Side-chain substitutions in a minibinder against a DUF2513 protein

A loop phenylalanine, surrounded by binder side chains, was the most distinctive residue of this site on the DUF2513 domain-containing protein from Comamonadaceae. The binder was a helical minibinder of 90 residues. All structures and binding effects described here came from computation, not measurement.

Target sequence: MKRDMDLIRDILFWMEEHEADFPKIPEKSEREIGYHCYLLADAGLIEAAKSTPFEETIPQAIPISLTSRGHDFIDSARSKTVWSTVKSKVATTTGGVSIAIMTELLKEELKRRLGLSGS

Starting binder sequence: SNQETFERIRATVAEADAYVSSVDDGKVRENGYAFIDALNRQMRLFERVAAASDGSPAAEAKLRKINNFLEFILRNLLDFIAAYQAHMRQ

A model of the two together, with the target as the first chain:
């Protein structure tokens, strides 16, 4: 199952607004959402129960709470313009990046827009 | 009531916890504990929200949402246990 960076963003925004619910994202299965929650937990953006069902080959997690890094990611990814800009740069430069690299790119783009980096 | 539902959930979680702790397979036990940990965190949330409740319909709706999520996690744990038990019978 491929990483979907838009789904990762949607899950994090869901968790910011919902304290006690499994994410409900339009057109996404519980299996897709569970896998991306596993990736988010592995990247340190959320705390989750890594709860792969017995006999399931795709990792799963039930999301519990955002971490400080998760909040930072959300803040950096909140602007659709920043998000689209970074996604476009990633698409034209490589076939994809890790969640950790995406986080750094969002932070740098945000700093650039605020005038905090030399450019 | 939300409290009665919560108490039934807590009792079932305690029984599942006892079963998971008795499993010889370390990986199966670790996975079972992941569900139990999630359940414990959400049960603590229920308790905090219930203690702060003013009894309003909005407060009861919030408690119902927590119970619904608890039931979702618990169903996943019970399904996990059942699948393991079926596997052991093969």
């Amino acid at each position: 199952m491929k990483r979907d960076m838009d789904l990762i963003r949607d899950i994090l925004f869901w968790m910011e607004e919902h304290e006690a619910d499994f994410p409900k994202i339009p057109e996404k299965s519980e299996r897709e959402i569970g896998y991306h929650c596993y990736l988010l937990a592995d990247a340190g953006l959320i705390e989750a129960a890594k709860s792969t069902p017995f006999e399931e080959t795709i990792p799963q997690a039930i999301p519990i709470s955002l971490t400080s890094r998760g909040h930072d990611f959300i803040d950096s990814a909140r602007s659709k313009t920043v998000w689209s800009t970074v996604k476009s740069k990633v698409a034209t430069t490589t076939g994809g990046v890790s969640i950790a690299i995406m986080t750094e790119l969002l932070k740098e783009e945000l700093k650039r827009r605020l005038g905090l980096s030399g450019s | 009531s939300n409290q009665e539902t919560f108490e039934r959930i807590r009792a079932t979680v305690a029984e599942a916890d006892a079963y998971v702790s008795s499993v010889d397979d370390g990986k199966v036990r670790e996975n079972g504990y992941a569900f139990i940990d999630a359940l414990n965190r959400q049960m603590r949330l229920f308790e905090r929200v219930a203690a702060a409740s003013d009894g309003s319909p909005a407060a009861e709706a919030k408690l119902r949402k927590i119970n619904n999520f608890l039931e979702f996690i618990l169903r996943n744990l019970l399904d996990f246990i059942a699948a393991y038990q079926a596997h052991m019978r093969q």

That phenylalanine, target F54, lay against V28 of binder helix 2 and F80, A83, Y84 and H87 of helix 3. A second patch centered on target I62, a strand residue contacted by binder F35, F69 and I73. Binder F69 also reached the target loop of A20, D21 and F22, while binder R41 formed a salt bridge with target E47. Each trial made substitutions in the best design so far and was compared with it.

Trial 1. L45Q left predicted binding about the same. Neither leucine nor the more polar glutamine at this helix 2 position made lasting contact with the target, which probably explained the tolerance. The starting design was retained.

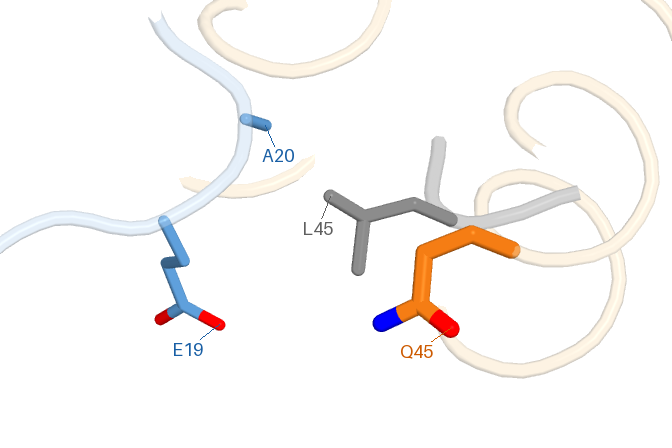
Binder L45Q is shown with the old side chain in gray, the new one in orange, and target E19 and A20 in blue. Here and below, any dashes link polar atoms that lie close in one sampled model; the text counts only contacts that most of the models share.

Trial 2. V20I/H87K was computed to be neutral and was not kept. Binder position 20, in helix 1, did not engage the target with either side chain. In helix 3, lysine lay against target F54 as histidine had, suggesting that its aliphatic stem could stand in for a ring.

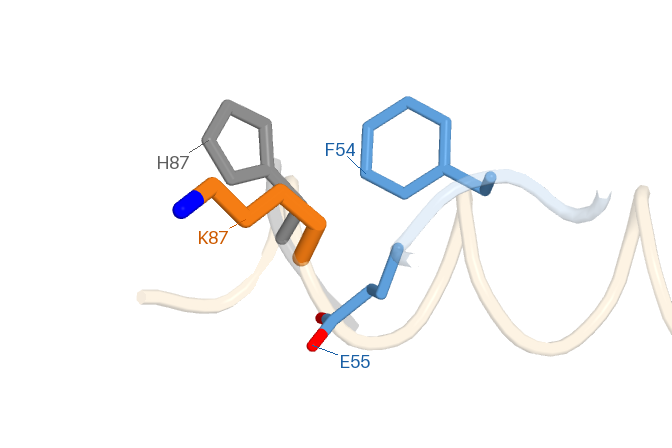
Binder H87K is shown with target F54 and E55.

Trial 3. With I73F, predicted binding was essentially unchanged, so isoleucine stayed. The larger ring held on to target I62 and also reached A49. Contacts elsewhere were traded, perhaps evenly: for example, binder H87 gained a hydrogen bond to target E55, while binder R41 lost its salt bridge to target E47.

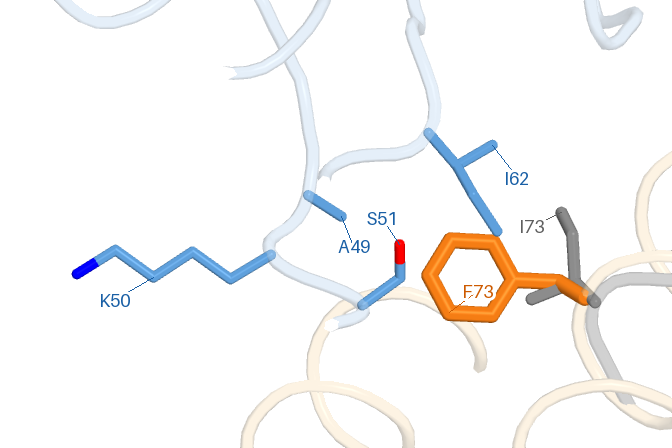
Binder I73F is shown with target A49, K50, S51 and I62.

Trial 4. R48M made no appreciable difference to predicted binding and was set aside. It removed a positive charge from helix 2, but neither arginine nor methionine had a consistent partner on the target.

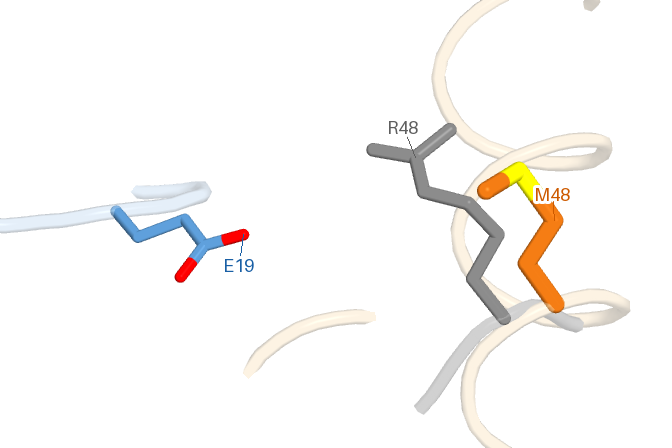
Binder R48M is shown with target E19.

Trial 5. I73D was predicted to weaken binding greatly. Isoleucine had made a hydrophobic contact with target I62, and the aspartate variant could not be placed reliably on the target. Since phenylalanine had been tolerated here, the likely problem was the cost of stripping water from a carboxylate beside a nonpolar side chain.

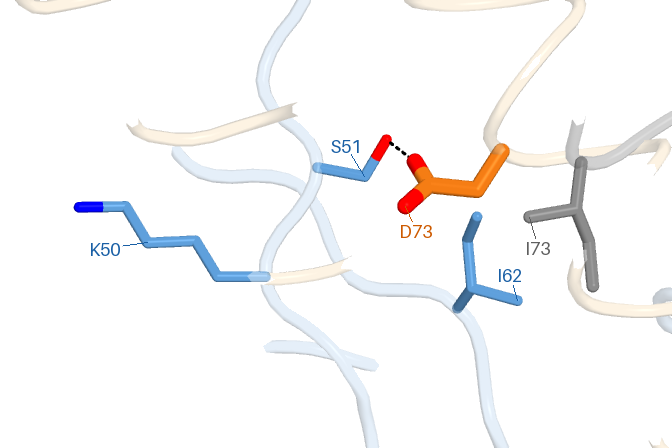
Binder I73D is shown with target K50, S51 and I62.

Trial 6. F35W/A38F was computed to be unfavorable. On helix 2, F35 had rested against target S51 and I62, while A38 had only grazed target A49 and I64. Enlarging both left the binding arrangement uncertain. Crowding was a plausible cause, although neither substitution could be blamed individually.

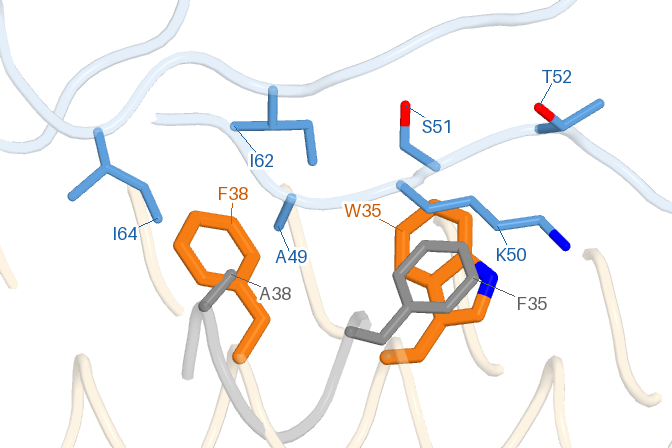
Binder F35W/A38F is shown with target A49, K50, S51, T52, I62 and I64.

Trial 7. Predicted binding held about level with L45V/Y84F, which was not adopted. Binder position 45 again had no stable contact. Phenylalanine at binder position 84 still met target F54, suggesting that the tyrosine hydroxyl was dispensable.

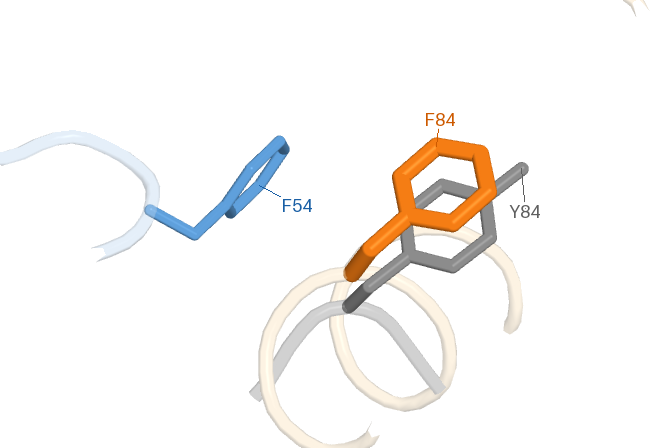
Binder Y84F is shown with target F54.

Trial 8. F35A/F69V was predicted to strengthen binding and became the best design so far. Both substitutions gave up aromatic packing: binder A35 only brushed target A49, and binder V69 only brushed target A20 and I64. The binder shifted, with its E30 forming a salt bridge to target K50, its K65 meeting target E19 and its F72 reaching target A20, while its I73 left target I62. The benefit may have come from this new seating, which could not be assigned to either substitution alone.

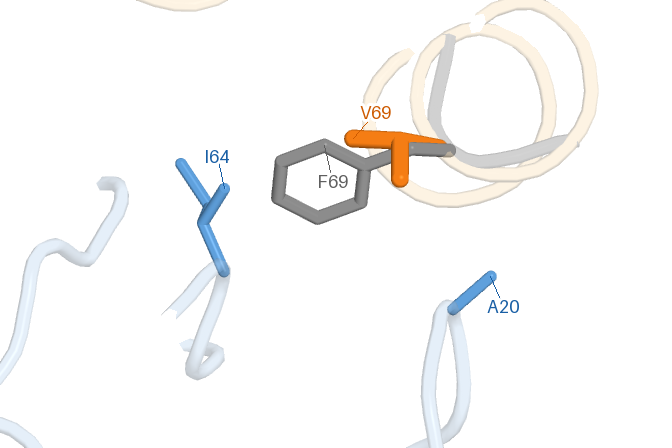
Binder F69V is shown with target A20 and I64, the old binder superimposed on the new pose.

Trial 9. Predicted binding was much weaker with I73T/H87F. In the shifted binder, I73 had rested on target I64, and H87 had contacted target F54 and hydrogen-bonded to target E55. The variant had no dependable placement. Threonine offered less nonpolar surface and phenylalanine could not form that hydrogen bond, so either might have contributed.

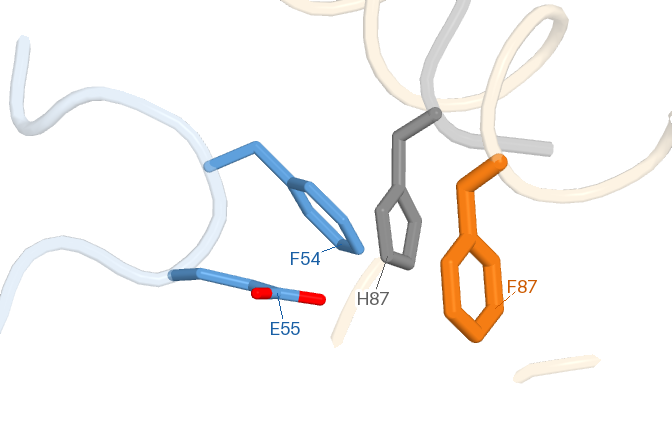
Binder H87F is shown with target F54 and E55.

Trial 10. N76K was computed to be favorable and was carried forward with F35A/F69V. This helix 3 residue lay against target I62 before and after, and lysine's longer hydrocarbon stem may have suited that surface better than a short amide. On helix 2, binder N31 gained a backbone hydrogen bond to target S51 and binder A34 settled against the same serine, although binder E30 lost its salt bridge to target K50.

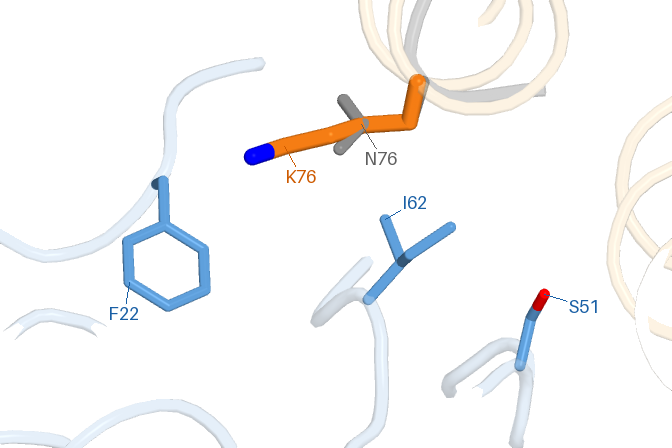
Binder N76K is shown with target F22, S51 and I62.

Trial 11. A34L/F72W was predicted to weaken binding sharply. Leucine on helix 2 met target K50 where alanine had met S51. On helix 3, tryptophan kept phenylalanine's contacts with target F22 and I62 but lost A20, D21 and P63. Binder N31 also lost its hydrogen bonds to target S51 and the T52 backbone. The added bulk apparently disturbed the fit more than new contacts, including a salt bridge from binder K76 to target E30, could repay.

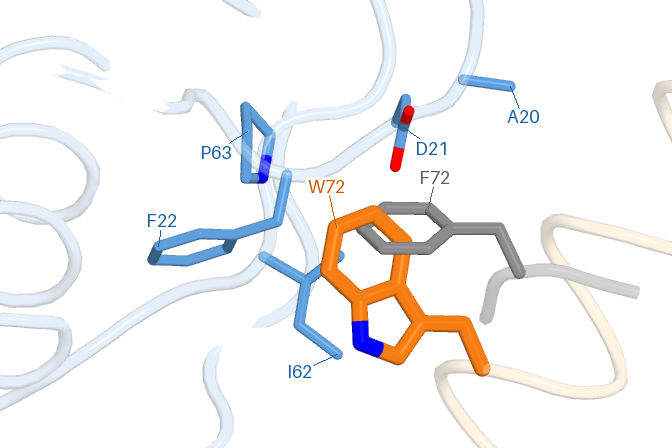
Binder F72W is shown with target A20, D21, F22, I62 and P63.

Trial 12. V69F gave weaker predicted binding. The restored ring pressed against target A20, D21, I62 and I64, covering much more than valine had. However, binder V28 lost target F54, and binder N31 lost its packing and backbone hydrogen bond with target S51. In this background, fuller packing on one patch seemed to come at the expense of the other.

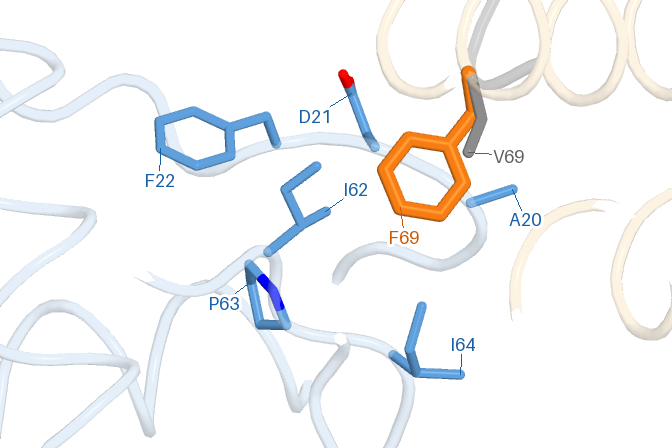
Binder V69F is shown with target A20, D21, F22, I62, P63 and I64, the old binder superimposed on the new pose.

Trial 13. V69F/A83G was computed to be unfavorable. Binder F69 made the same contacts as in trial 12, the binder shifted, and its V28 and N31 suffered the same losses. Glycine also removed the methyl group that had rested on target F54, leaving only a glancing contact there.

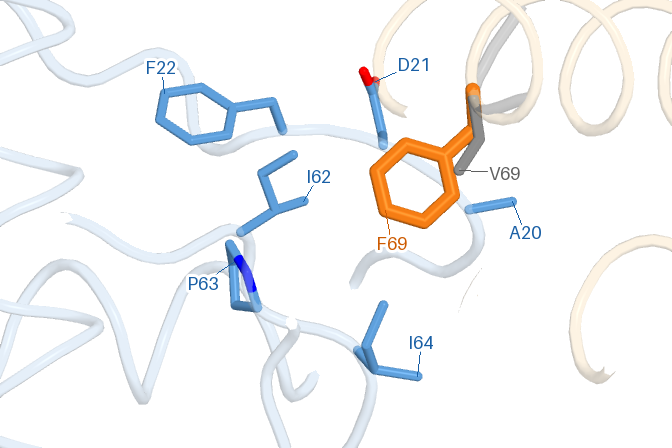
Binder V69F is shown near target A20 to F22 and I62 to I64, with the old binder overlaid on the new pose.

Trial 14. Predicted binding was far weaker for A34L/V69A/F80P/Y84I, and no trustworthy complex emerged. Binder A34 had contacted target S51, and binder V69 had skimmed target A20 and I64. The other substitutions removed binder rings from target F54, with F80 also leaving target P53. Proline, which lacks a backbone NH, might have distorted helix 3 as well, but these effects could not be separated.

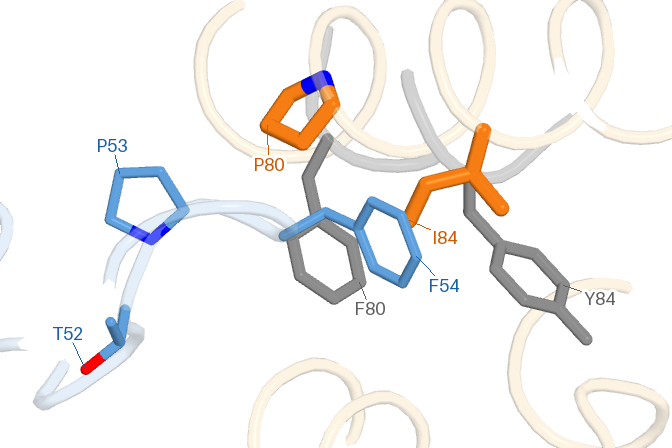
Binder F80P/Y84I is shown with target T52, P53 and F54, the variant overlaid on the earlier design's pose.

Trial 15. G32A/Y84L was computed to be highly unfavorable. Binder G32, in helix 2, had lightly touched target S51, and binder Y84 had lain against target F54. The variant's position on the target was uncertain. The new methyl group may have crowded the target loop, or leucine may have been a poor replacement for a flat ring.

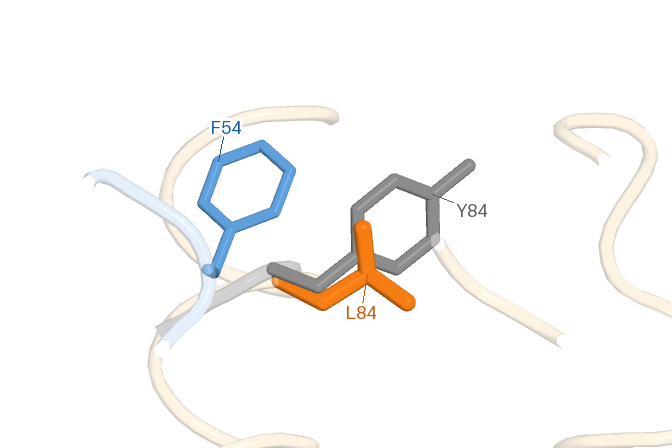
Binder Y84L is shown with target F54, the variant overlaid on the earlier design's pose.

Trial 16. A35L/Q42M/F80Y/H87K was predicted to weaken binding. On helix 2, L35 contacted target S51 more fully than alanine had, while M42, like glutamine, only grazed target I64. On helix 3, Y80 retained target P53 and F54, and K87 retained target F54 while adding a salt bridge to target E55. Binder K76 also paired with target E30. These gains were perhaps outweighed by binder N31 losing its hydrogen bonds to target S51 and T52.

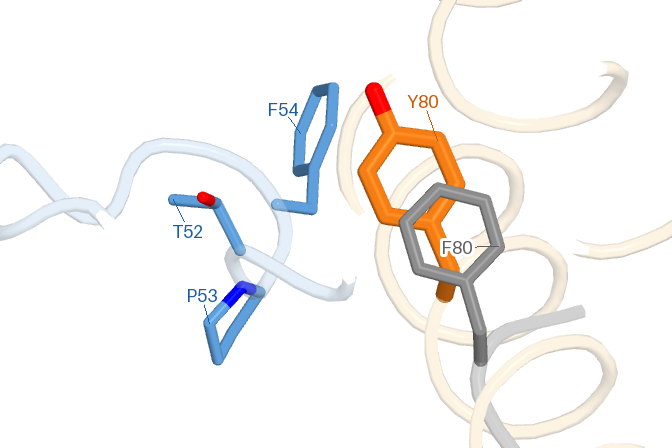
Binder F80Y is shown with target T52, P53 and F54.

Trial 17. F80Y alone made predicted binding much weaker. The ring still lay on target P53 and F54, but binder N31 again lost its hold on target S51 and T52. The added hydroxyl therefore seemed enough to disturb the fit along this loop. The milder outcome of trial 16 suggested that the other substitutions there had partly compensated.

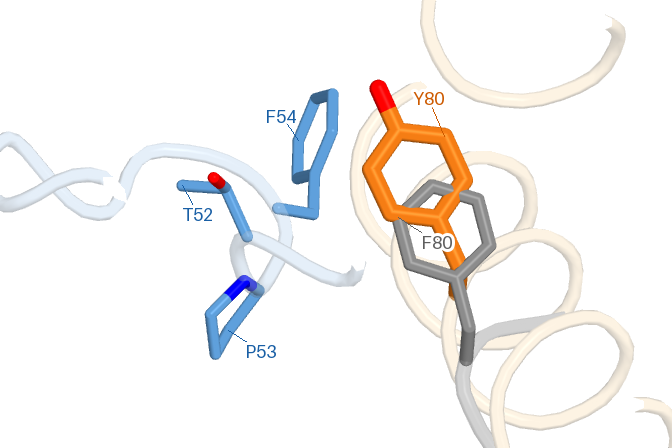
Binder F80Y is shown beside target loop residues T52, P53 and F54.

Trial 18. A35L/Q42I/K62R/V69F was predicted to strengthen binding and was kept. Binder L35 rested on target S51, and binder I42 still only brushed target I64. In helix 3, R62 formed a salt bridge with target E19, where lysine had lacked a steady partner, and F69 spread over target A20, D21, F22, I62 and I64. Binder V28 lost target F54, as in trials 12 and 13, but this time binder N31 kept its hydrogen bonds and gained another to target S51. The accompanying substitutions may have let the ring fit without that sacrifice, though none was tested alone.

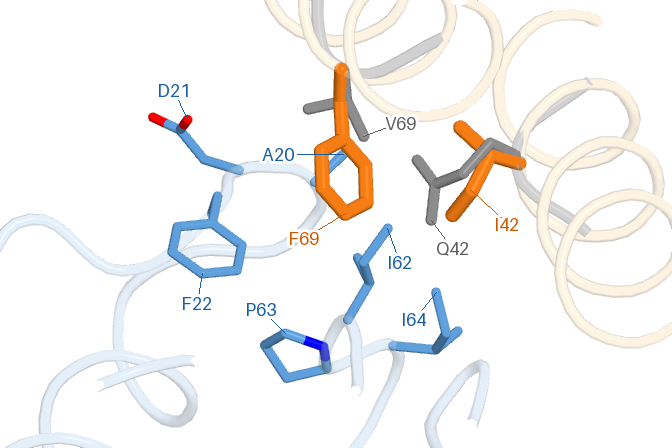
Binder V69F/Q42I is shown with target A20, D21, F22, I62, P63 and I64, the old binder superimposed on the new pose.

The design from trial 18 was the best overall, with far stronger predicted binding than the start. It differed from the start by F35L/Q42I/K62R/N76K, position 69 having returned to phenylalanine.

Final binder sequence: SNQETFERIRATVAEADAYVSSVDDGKVRENGYALIDALNRIMRLFERVAAASDGSPAAEARLRKINNFLEFILRKLLDFIAAYQAHMRQ

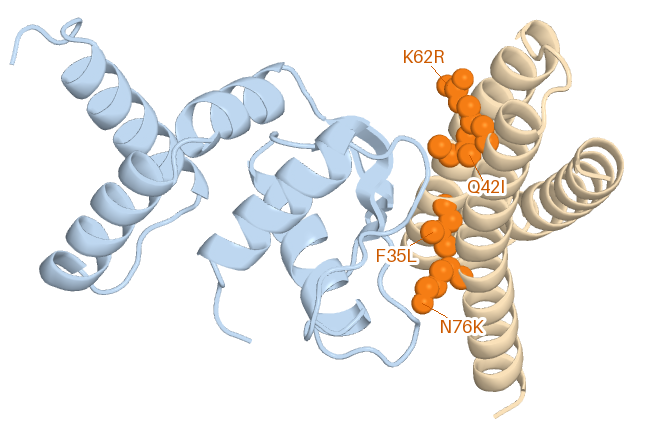
The final complex is shown with the target in pale blue, the binder in pale orange, and side chains that differ from the start as orange spheres.

Around target F54, the predictions favored a binder with phenylalanine at 80, alanine at 83, an aromatic ring at 84 and histidine at 87, where lysine was also tolerated. Over target I62 and the nearby F22 and I64, they favored binder F72 and a hydrophobic residue at 73, with F69 beneficial only in a suitable combination. Binder L35 and a small A38 completed the packing, while binder R62 and K76 supplied positive charges for target E19 and E30.

The predictions also favored preserving the hydrogen bonds from binder N31 to target S51 and T52: once these had formed, variants that broke them fared worse even when they gained salt bridges. They disfavored aspartate at binder position 73 and tyrosine at 80, along with combinations that enlarged 35 and 38 or 34 and 72 together, or that took away the rings at 80 or 84.